# Shaping a minibinder against adenine phosphoribosyltransferase

The starting design is a 72-residue minibinder with three helices, set against adenine phosphoribosyltransferase from Mucorales fungi. Every structure and binding outcome here is a computer prediction, not a measurement.

Target: MDTSRNATGNDLDYVFGLLQRYPGFPKAGVNFFDIFPIFQEPAAVEIIMDTFYQHITDRRIDVVVGLEARGFLLGPILALKLNVPFVPVRKEGKLPGKCLRVTYEKHYGPDTFEMQEGVIPPGARVAIVDDVLSTGGTAAAASALVKQCGATVVYNLFILEGKRRKGAALLDAPVFSLFSV

Starting design: NLIEKEYDEYSIDFFEDLYYDFRDDFEDLENKFKKIKEYNKKVFKKKGFSDDMLKEFYKYLDKFYKFIKSLQ

In silico complex, binder last:
């Protein structure tokens, strides 16, 4: 938690309090959060987007990239606030046209992510957004796709970061997470 | 022992990852869980996890499947 701003601290406490927690389900030691209750509260969404915006408004972002599916809940809002395009990354077979691809190993098998070819110009400065950073594998996959375009990831943005998995270490660009658990 | 610790860590990591990946994707759920079981049978063999650990893991997986299905 960022403890440097008292006024934002109250707003952040409000947002964090909306998270539904499932300690020990389905197995002892598992700790995950459901972020969907946040989206039932437009004020909470606004706090999140304002915070992301203030953090990156001076970073000369050309494109916001969001990962399927919860990054799609965040990315277009942020892209609109920045007045830049939003580009989705999806699991293979879900985007039309020619796609760039990357295969990444997950705990339950390999998964392949795609991004449409030609939608990010070379040299573009990209912000990646998703709801949760855990292992960092999906964000690293999105970064690889951005690199295939000749573009650069300059920031990664998350609502929630699980520090135990050290996913930020897989990411070359700076990481901002609203909450660290 | 060391194998039990590795199994606990693997299974905790697995279910944390699975929740975030499956919450939004309800398409062909039964076949995806079948593939997950097949995949983890191979992983358990490679890691030296016991058949009893695999049976326990499948019980947790069935709990999780019911939870995700209830969100439909």
């Amino acid at each position: 938690m960022d403890t440097s701003r008292n006024a934002t601290g109250n707003d952040l406490d409000y947002v964090f309090g909306l998270l539904q927690r499932y300690p020990g389900f389905p197995k002892a030691g598992v700790n995950f959060f459901d972020i969907f209750p946040i989206f039932q509260e437009p004020a909470a969404v606004e706090i999140i987007m304002d915070t992301f915006y203030q953090h990156i408004t001076d970073r000369r972002i050309d494109v916001v990239v969001g990962l399927e599916a919860r990054g799609f809940l965040l990315g277009p809002i942020l892209a609109l606030k920045l007045n830049v395009p939003f580009v989705p990354v999806r699991k293979e077979g879900k985007l039309p046209g020619k796609c760039l691809r990357v295969t990444y190993e997950k705990h339950y098998g390999p998964d392949t992510f795609e991004m449409q070819e030609g939608v990010i110009p070379p040299g573009a400065r990209v912000a990646i957004v998703d709801d949760v950073l855990s292992t960092g594998g999906t964000a690293a996959a999105a970064s690889a796709l951005v690199k295939q375009c000749g573009a650069t990831v300059v920031y990664n943005l998350f609502i929630l970061e699980g520090k135990r998995r050290k996913g930020a270490a897989l990411l070359d660009a700076p990481v901002f997470s609203l909450f660290s658990v | 022992n060391l194998i039990e610790k590795e199994y606990d860590e693997y299974s905790i990591d697995f279910f944390e990852d699975l929740y975030y990946d499956f919450r939004d994707d309800f398409e062909d759920l039964e076949n995806k869980f079948k593939k997950i079981k097949e995949y983890n049978k191979k992983v358990f063999k490679k890691k030296g996890f016991s058949d009893d650990m695999l049976k326990e893991f499948y019980k947790y997986l069935d709990k999780f499947y019911k939870f995700i299905k209830s969100l439909q």

The binder's first helix makes most of the contacts, lying across the target's Pro26 to Phe33 stretch and its His107 and Tyr108 loop. The second helix also meets that loop, while the third rests near the target's Phe25 and Pro26. Each variant swaps binder residues in the incumbent, the best design so far, and is compared with it.

## Leucine in place of Phe22

Q: Does this variant bind more tightly or more loosely than the incumbent?

A: Neither; it is predicted to bind about as well. Neither side chain makes steady contact with the target, which probably explains the indifference. Phe22 stays.

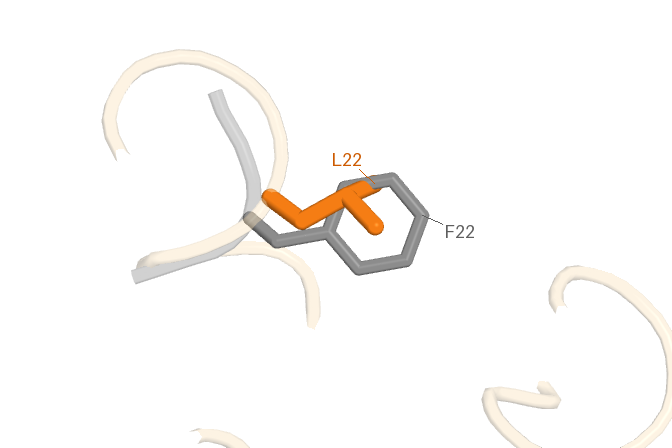
Leucine in place of Phe22, with the old side chain gray and the new one orange; target residues, blue in close-ups, are too distant to appear. Dashes in these pictures mark polar contacts in a single prediction; only those that persist from model to model count as bonds in the text.

## Glutamine in place of Asn40

Q: Does binding drop?

A: No, predicted binding climbs. Asparagine only grazes the target's His107, whereas glutamine hydrogen-bonds to its backbone. The extra methylene seems to bring the amide within reach. The binder's Asp17 also gains hydrogen bonds to this loop, and Gln40 joins the incumbent.

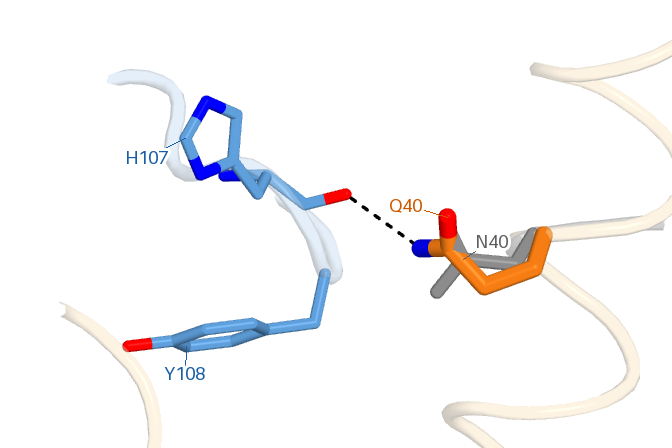
Glutamine in place of Asn40, beside the target's His107 and Tyr108.

## Glutamine in place of Tyr19

Q: Is binding diminished?

A: Yes, in the prediction. Tyrosine packs against the target's Phe32 and Asp34. Glutamine keeps the Phe32 contact and adds hydrogen bonds to the backbone of the target's Asn31 and Phe33, but these apparently cannot replace a broad aromatic face. Tyr19 stays.

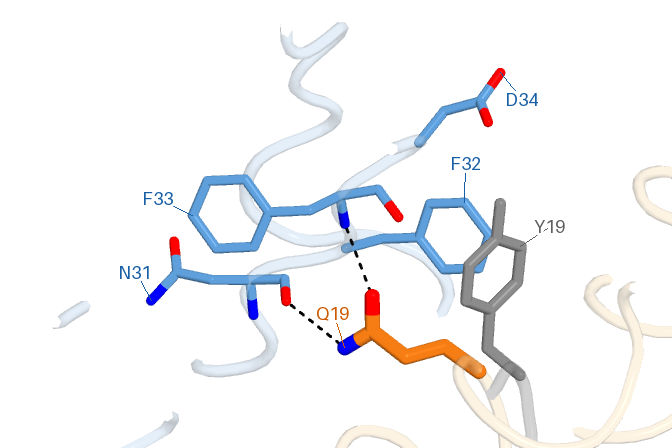
Glutamine in place of Tyr19, with the target's Asn31, Phe32, Phe33 and Asp34.

## Aspartate in place of Gln40

Q: True or false: this swap costs the binder some binding.

A: True, and the predicted loss is large. The variant has no reliable pose, so its contacts are unknown. Aspartate is shorter, charged and without an amide hydrogen to donate, so it plausibly cannot reproduce glutamine's bond to the backbone of the target's His107. Gln40 stays.

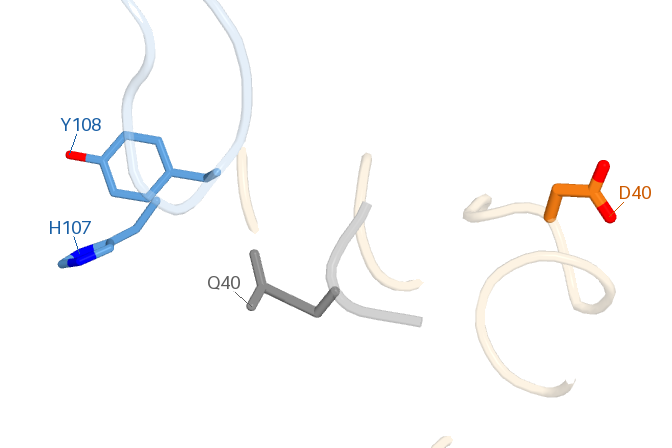
Aspartate in place of Gln40, laid onto the earlier pose near the target's His107 and Tyr108.

## Methionine in place of Val43

Q: What does this swap do to affinity?

A: Nothing meaningful; computed affinity holds steady. Valine, on the second helix, just brushes the target's His107, and methionine finds no lasting contact. The position looks peripheral, and Val43 stays.

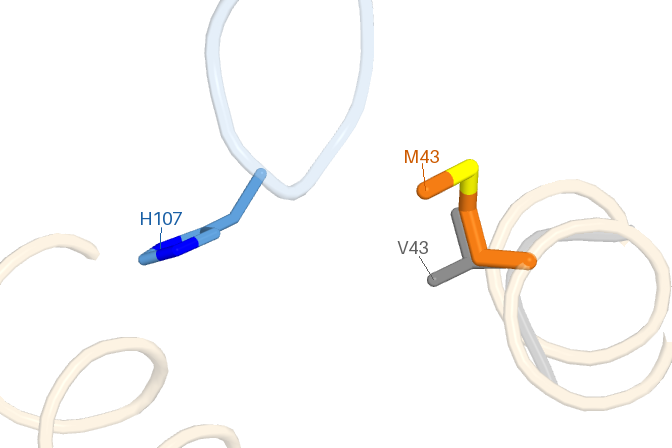
Methionine in place of Val43, near the target's His107.

## Asparagine in place of Phe14

Q: In which direction does affinity shift?

A: Downward; predicted affinity falls sharply. Phenylalanine lies against the target's His107 and Tyr108, and with asparagine no dependable pose emerges. A small polar amide is probably a poor substitute for a ring packed against other rings. Phe14 stays.

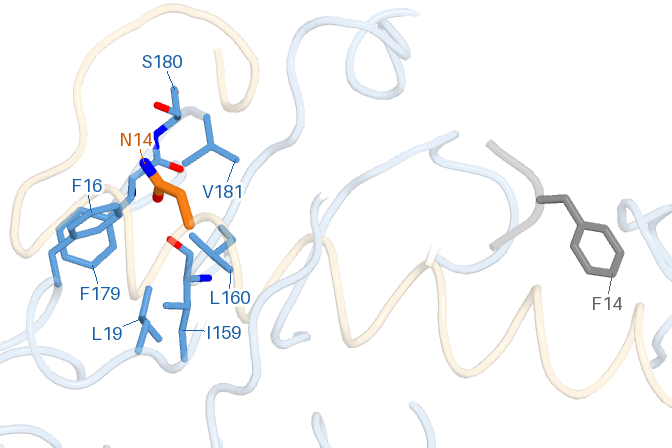
Asparagine in place of Phe14, laid onto the earlier pose, with target residues including Phe16, Leu19, Ile159, Leu160 and Phe179.

## Methionine in place of Asp13, glutamate in place of Asp17 and Asp28, tyrosine in place of Phe67

Q: Does this variant bind more tightly or more loosely?

A: More tightly, as modelled. Position 13 trades salt bridges with the target's Arg164 and Arg165 for packing on its His107, Thr135 and Arg165. Position 17 also gives up a bridge to Arg165, but the longer glutamate pairs with the target's Lys106 and hydrogen-bonds to Thr135 and to both the side chain and backbone of His107.

Position 28 has no steady contact either way, and Tyr67 keeps the target's Phe25 while losing its Tyr22 and Phe32. This variant alone cannot apportion the credit. All four swaps carry forward.

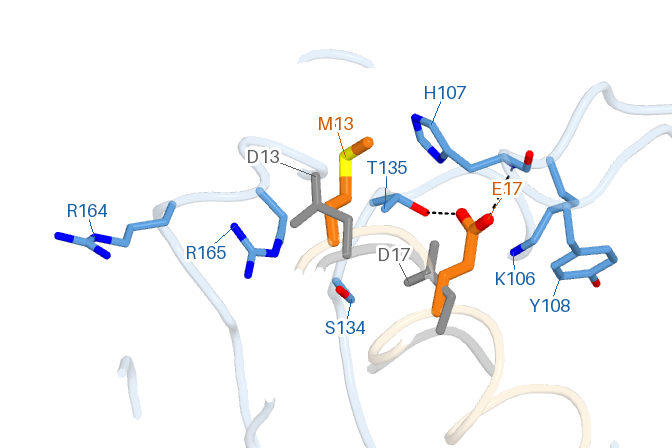
Glutamate in place of Asp17 and methionine in place of Asp13, with target residues including Lys106, His107, Thr135 and Arg165.

## Tyrosine in place of Phe14

Q: Does binding drop?

A: Yes, predicted binding drops steeply. Tyrosine still packs on the target's His107 and Tyr108, but the binder's Glu17 loses its bridge to the target's Lys106 and its bond to the His107 backbone. The added hydroxyl may disturb that network. Like the asparagine result, this suggests a site that wants a wholly nonpolar ring. Phe14 stays.

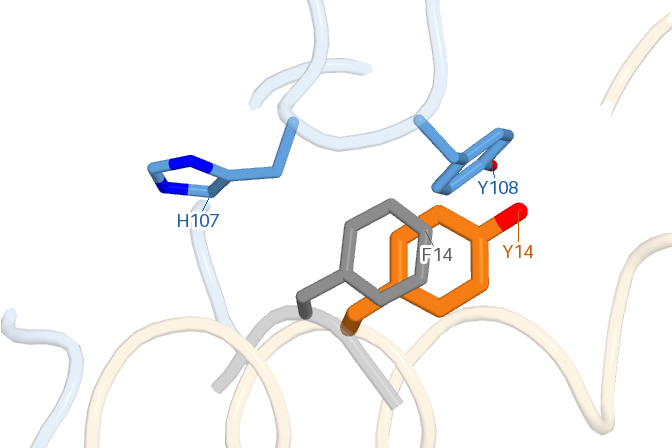
Tyrosine in place of Phe14, against the target's His107 and Tyr108.

## Aspartate in place of Ile12, methionine in place of Tyr20, leucine in place of Arg23, asparagine in place of Tyr39

Q: Is binding diminished?

A: Yes, the prediction is far weaker, with no trustworthy pose. In the incumbent, Ile12 covers the target's Lys27, Gly29 and Val30. Tyr20 and Arg23 pack on the target's Phe32, with Tyr20 also bonding to its Phe33 backbone. Tyr39 hydrogen-bonds to the target's Glu105 and lies along Tyr108 to Pro110. So much changes that no single swap can be blamed, and none is kept.

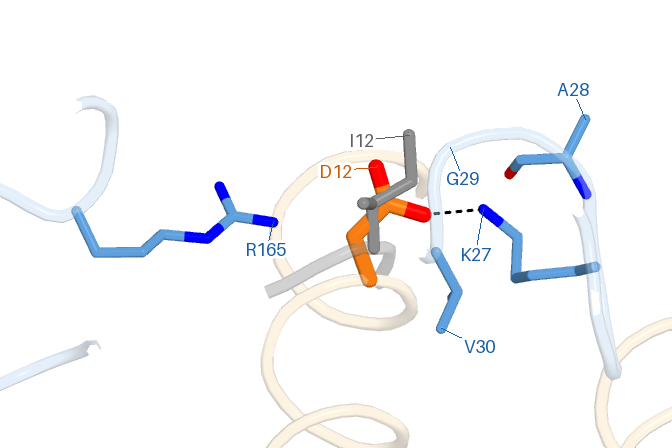
Aspartate in place of Ile12, with the target's Lys27 to Val30 and Arg165.

## Aspartate in place of Glu17

Q: True or false: this reversal costs binding.

A: True; much of the predicted binding is lost. Aspartate retains contact with the target's His107 but loses the bonds to its backbone, to Lys106 and to Thr135. The charge is identical, so reach is the likely difference. This isolates Glu17 as important to the incumbent, and it stays.

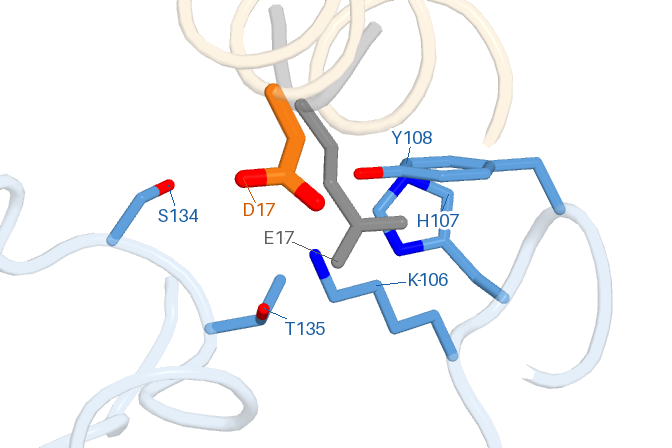
Aspartate in place of Glu17, with the target's Lys106, His107, Tyr108, Ser134 and Thr135.

## Alanine in place of Tyr19

Q: What does this swap do to affinity?

A: It lowers predicted affinity. Tyrosine now spans the target's Phe25 and Phe32, while alanine reaches only Phe32. Together with the glutamine variant, this suggests that aromatic bulk suits the patch. Tyr19 stays.

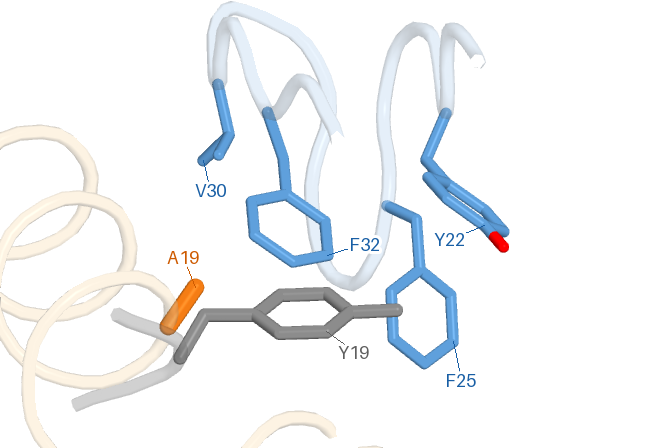
Alanine in place of Tyr19, with the target's Tyr22, Phe25, Val30 and Phe32.

## Aspartate in place of Glu17, isoleucine in place of Gln40, glutamate in place of Lys63, leucine in place of Ile68

Q: In which direction does affinity shift?

A: Downward; computed affinity drops. Asp17 exchanges glutamate's network for a salt bridge to the target's Arg165, and Ile40 loses the bond to the target's His107 backbone. Glu63 only skims the target's Phe25, where lysine packs, and position 68 has no steady contact either way. The contacts do not explain why this set costs less than Asp17 alone. None is kept.

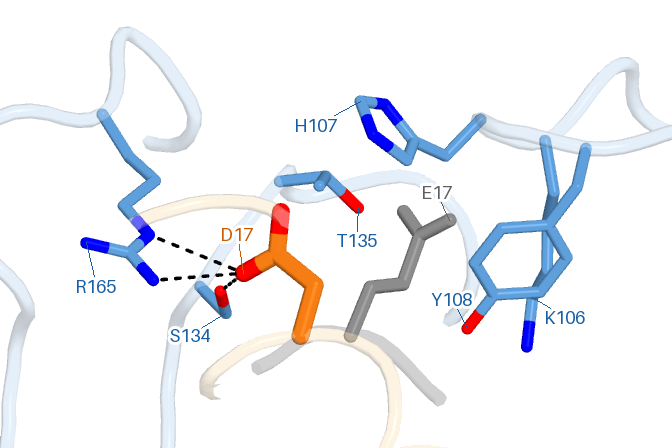
Aspartate in place of Glu17, with target residues including Lys106, His107, Thr135 and Arg165.

## Glutamate in place of Asp21

Q: Does this variant bind more tightly or more loosely?

A: Much more loosely, by prediction. Both acids pair with the target's Lys106 and pack on its Tyr108, but only aspartate hydrogen-bonds to Tyr108. The binder's Glu17 also loses its hold on Lys106. Here, extra length seems to misplace the carboxylate and unsettle a neighbour. Asp21 stays.

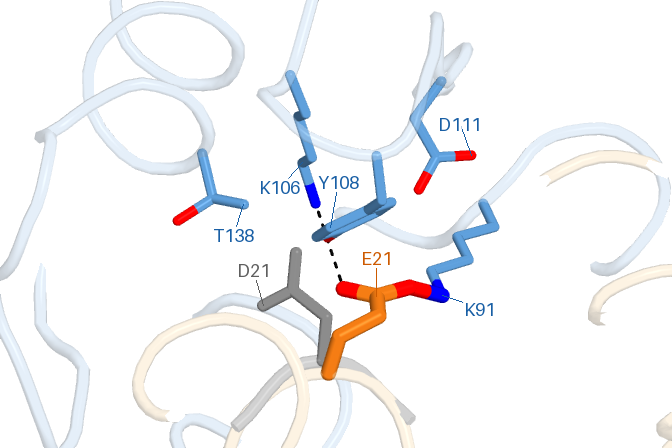
Glutamate in place of Asp21, with target residues including Lys106, Tyr108 and Asp111.

## Glutamate in place of Asp8 and Phe22, aspartate in place of Glu27, tyrosine in place of Phe64

Q: Does binding drop?

A: Yes, modelled binding drops heavily. Position 8 keeps its bridge to the target's Lys27, position 64 still packs on the target's Pro26, and position 27 loses only a faint touch on the target's Lys94. Phe22 by now rests on the target's Tyr108, and glutamate puts a charge there. That may hurt, as may the lost bridge from the binder's Glu17 to the target's Lys106, but no swap is isolated. None is kept.

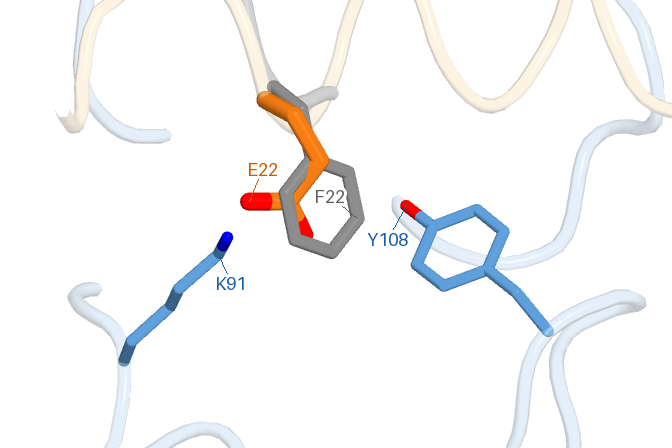
Glutamate in place of Phe22, with the target's Lys91 and Tyr108.

## Isoleucine in place of Tyr60

Q: Is binding diminished?

A: No; predicted binding is enhanced. Both side chains pack on the target's Pro26 and Lys27, so the smaller one may simply let that loop settle closer. The binder's Ser11 and Phe15 gain contacts with the target's Lys27, and its Lys63 bonds to the Pro26 backbone, although some packing on the target's Val30 is lost. Ile60 is kept.

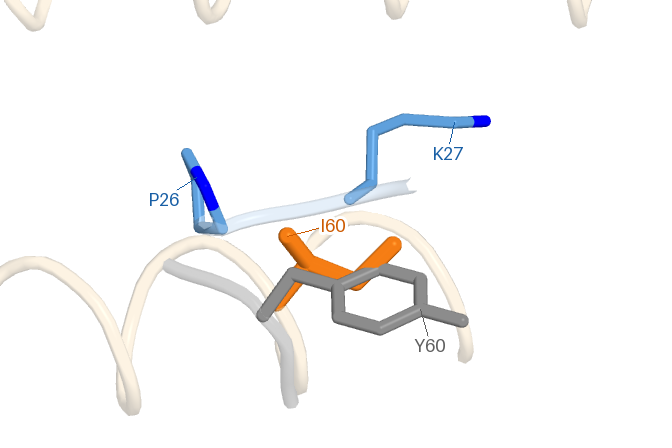
Isoleucine in place of Tyr60, against the target's Pro26 and Lys27.

## What this target wants

The best design carries Met13, Glu17, Glu28, Gln40, Ile60 and Tyr67. It has a confidently modelled interface and is predicted to bind far better than the start.

Final design: NLIEKEYDEYSIMFFEELYYDFRDDFEELENKFKKIKEYQKKVFKKKGFSDDMLKEFYKILDKFYKYIKSLQ

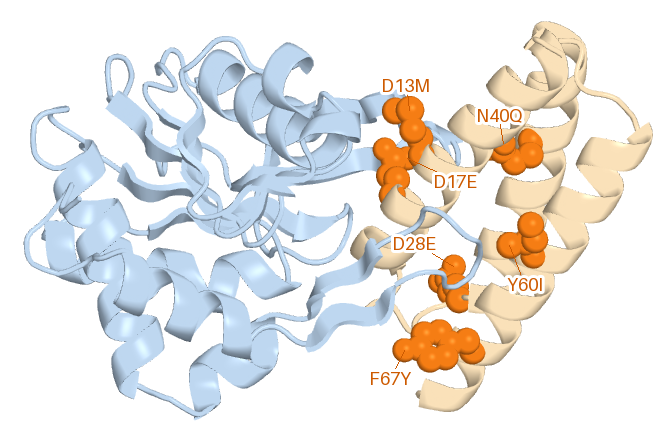
The final complex, with the target pale blue, the binder pale orange and side chains that differ from the start as orange spheres.

The predictions favor a precise grip on the target's Lys106, His107 and Tyr108. On the binder, that means a nonpolar ring at 14, a long acid at 17, a short acid at 21 and glutamine's long, neutral amide at 40. They also favor an aromatic at binder position 19, against the target's Phe25 and Phe32, and compact isoleucine at 60, against its Pro26 and Lys27. The binder's Ile12, Tyr20 and Tyr39 make extensive contacts, though none is tested alone.

The predictions argue against polar groups at binder position 14, smaller side chains at 19, aspartate at 40 and exchanging one acid for the other at 17 or 21. Near the target's Lys106, matching charge appears insufficient unless the side chain's length also fits.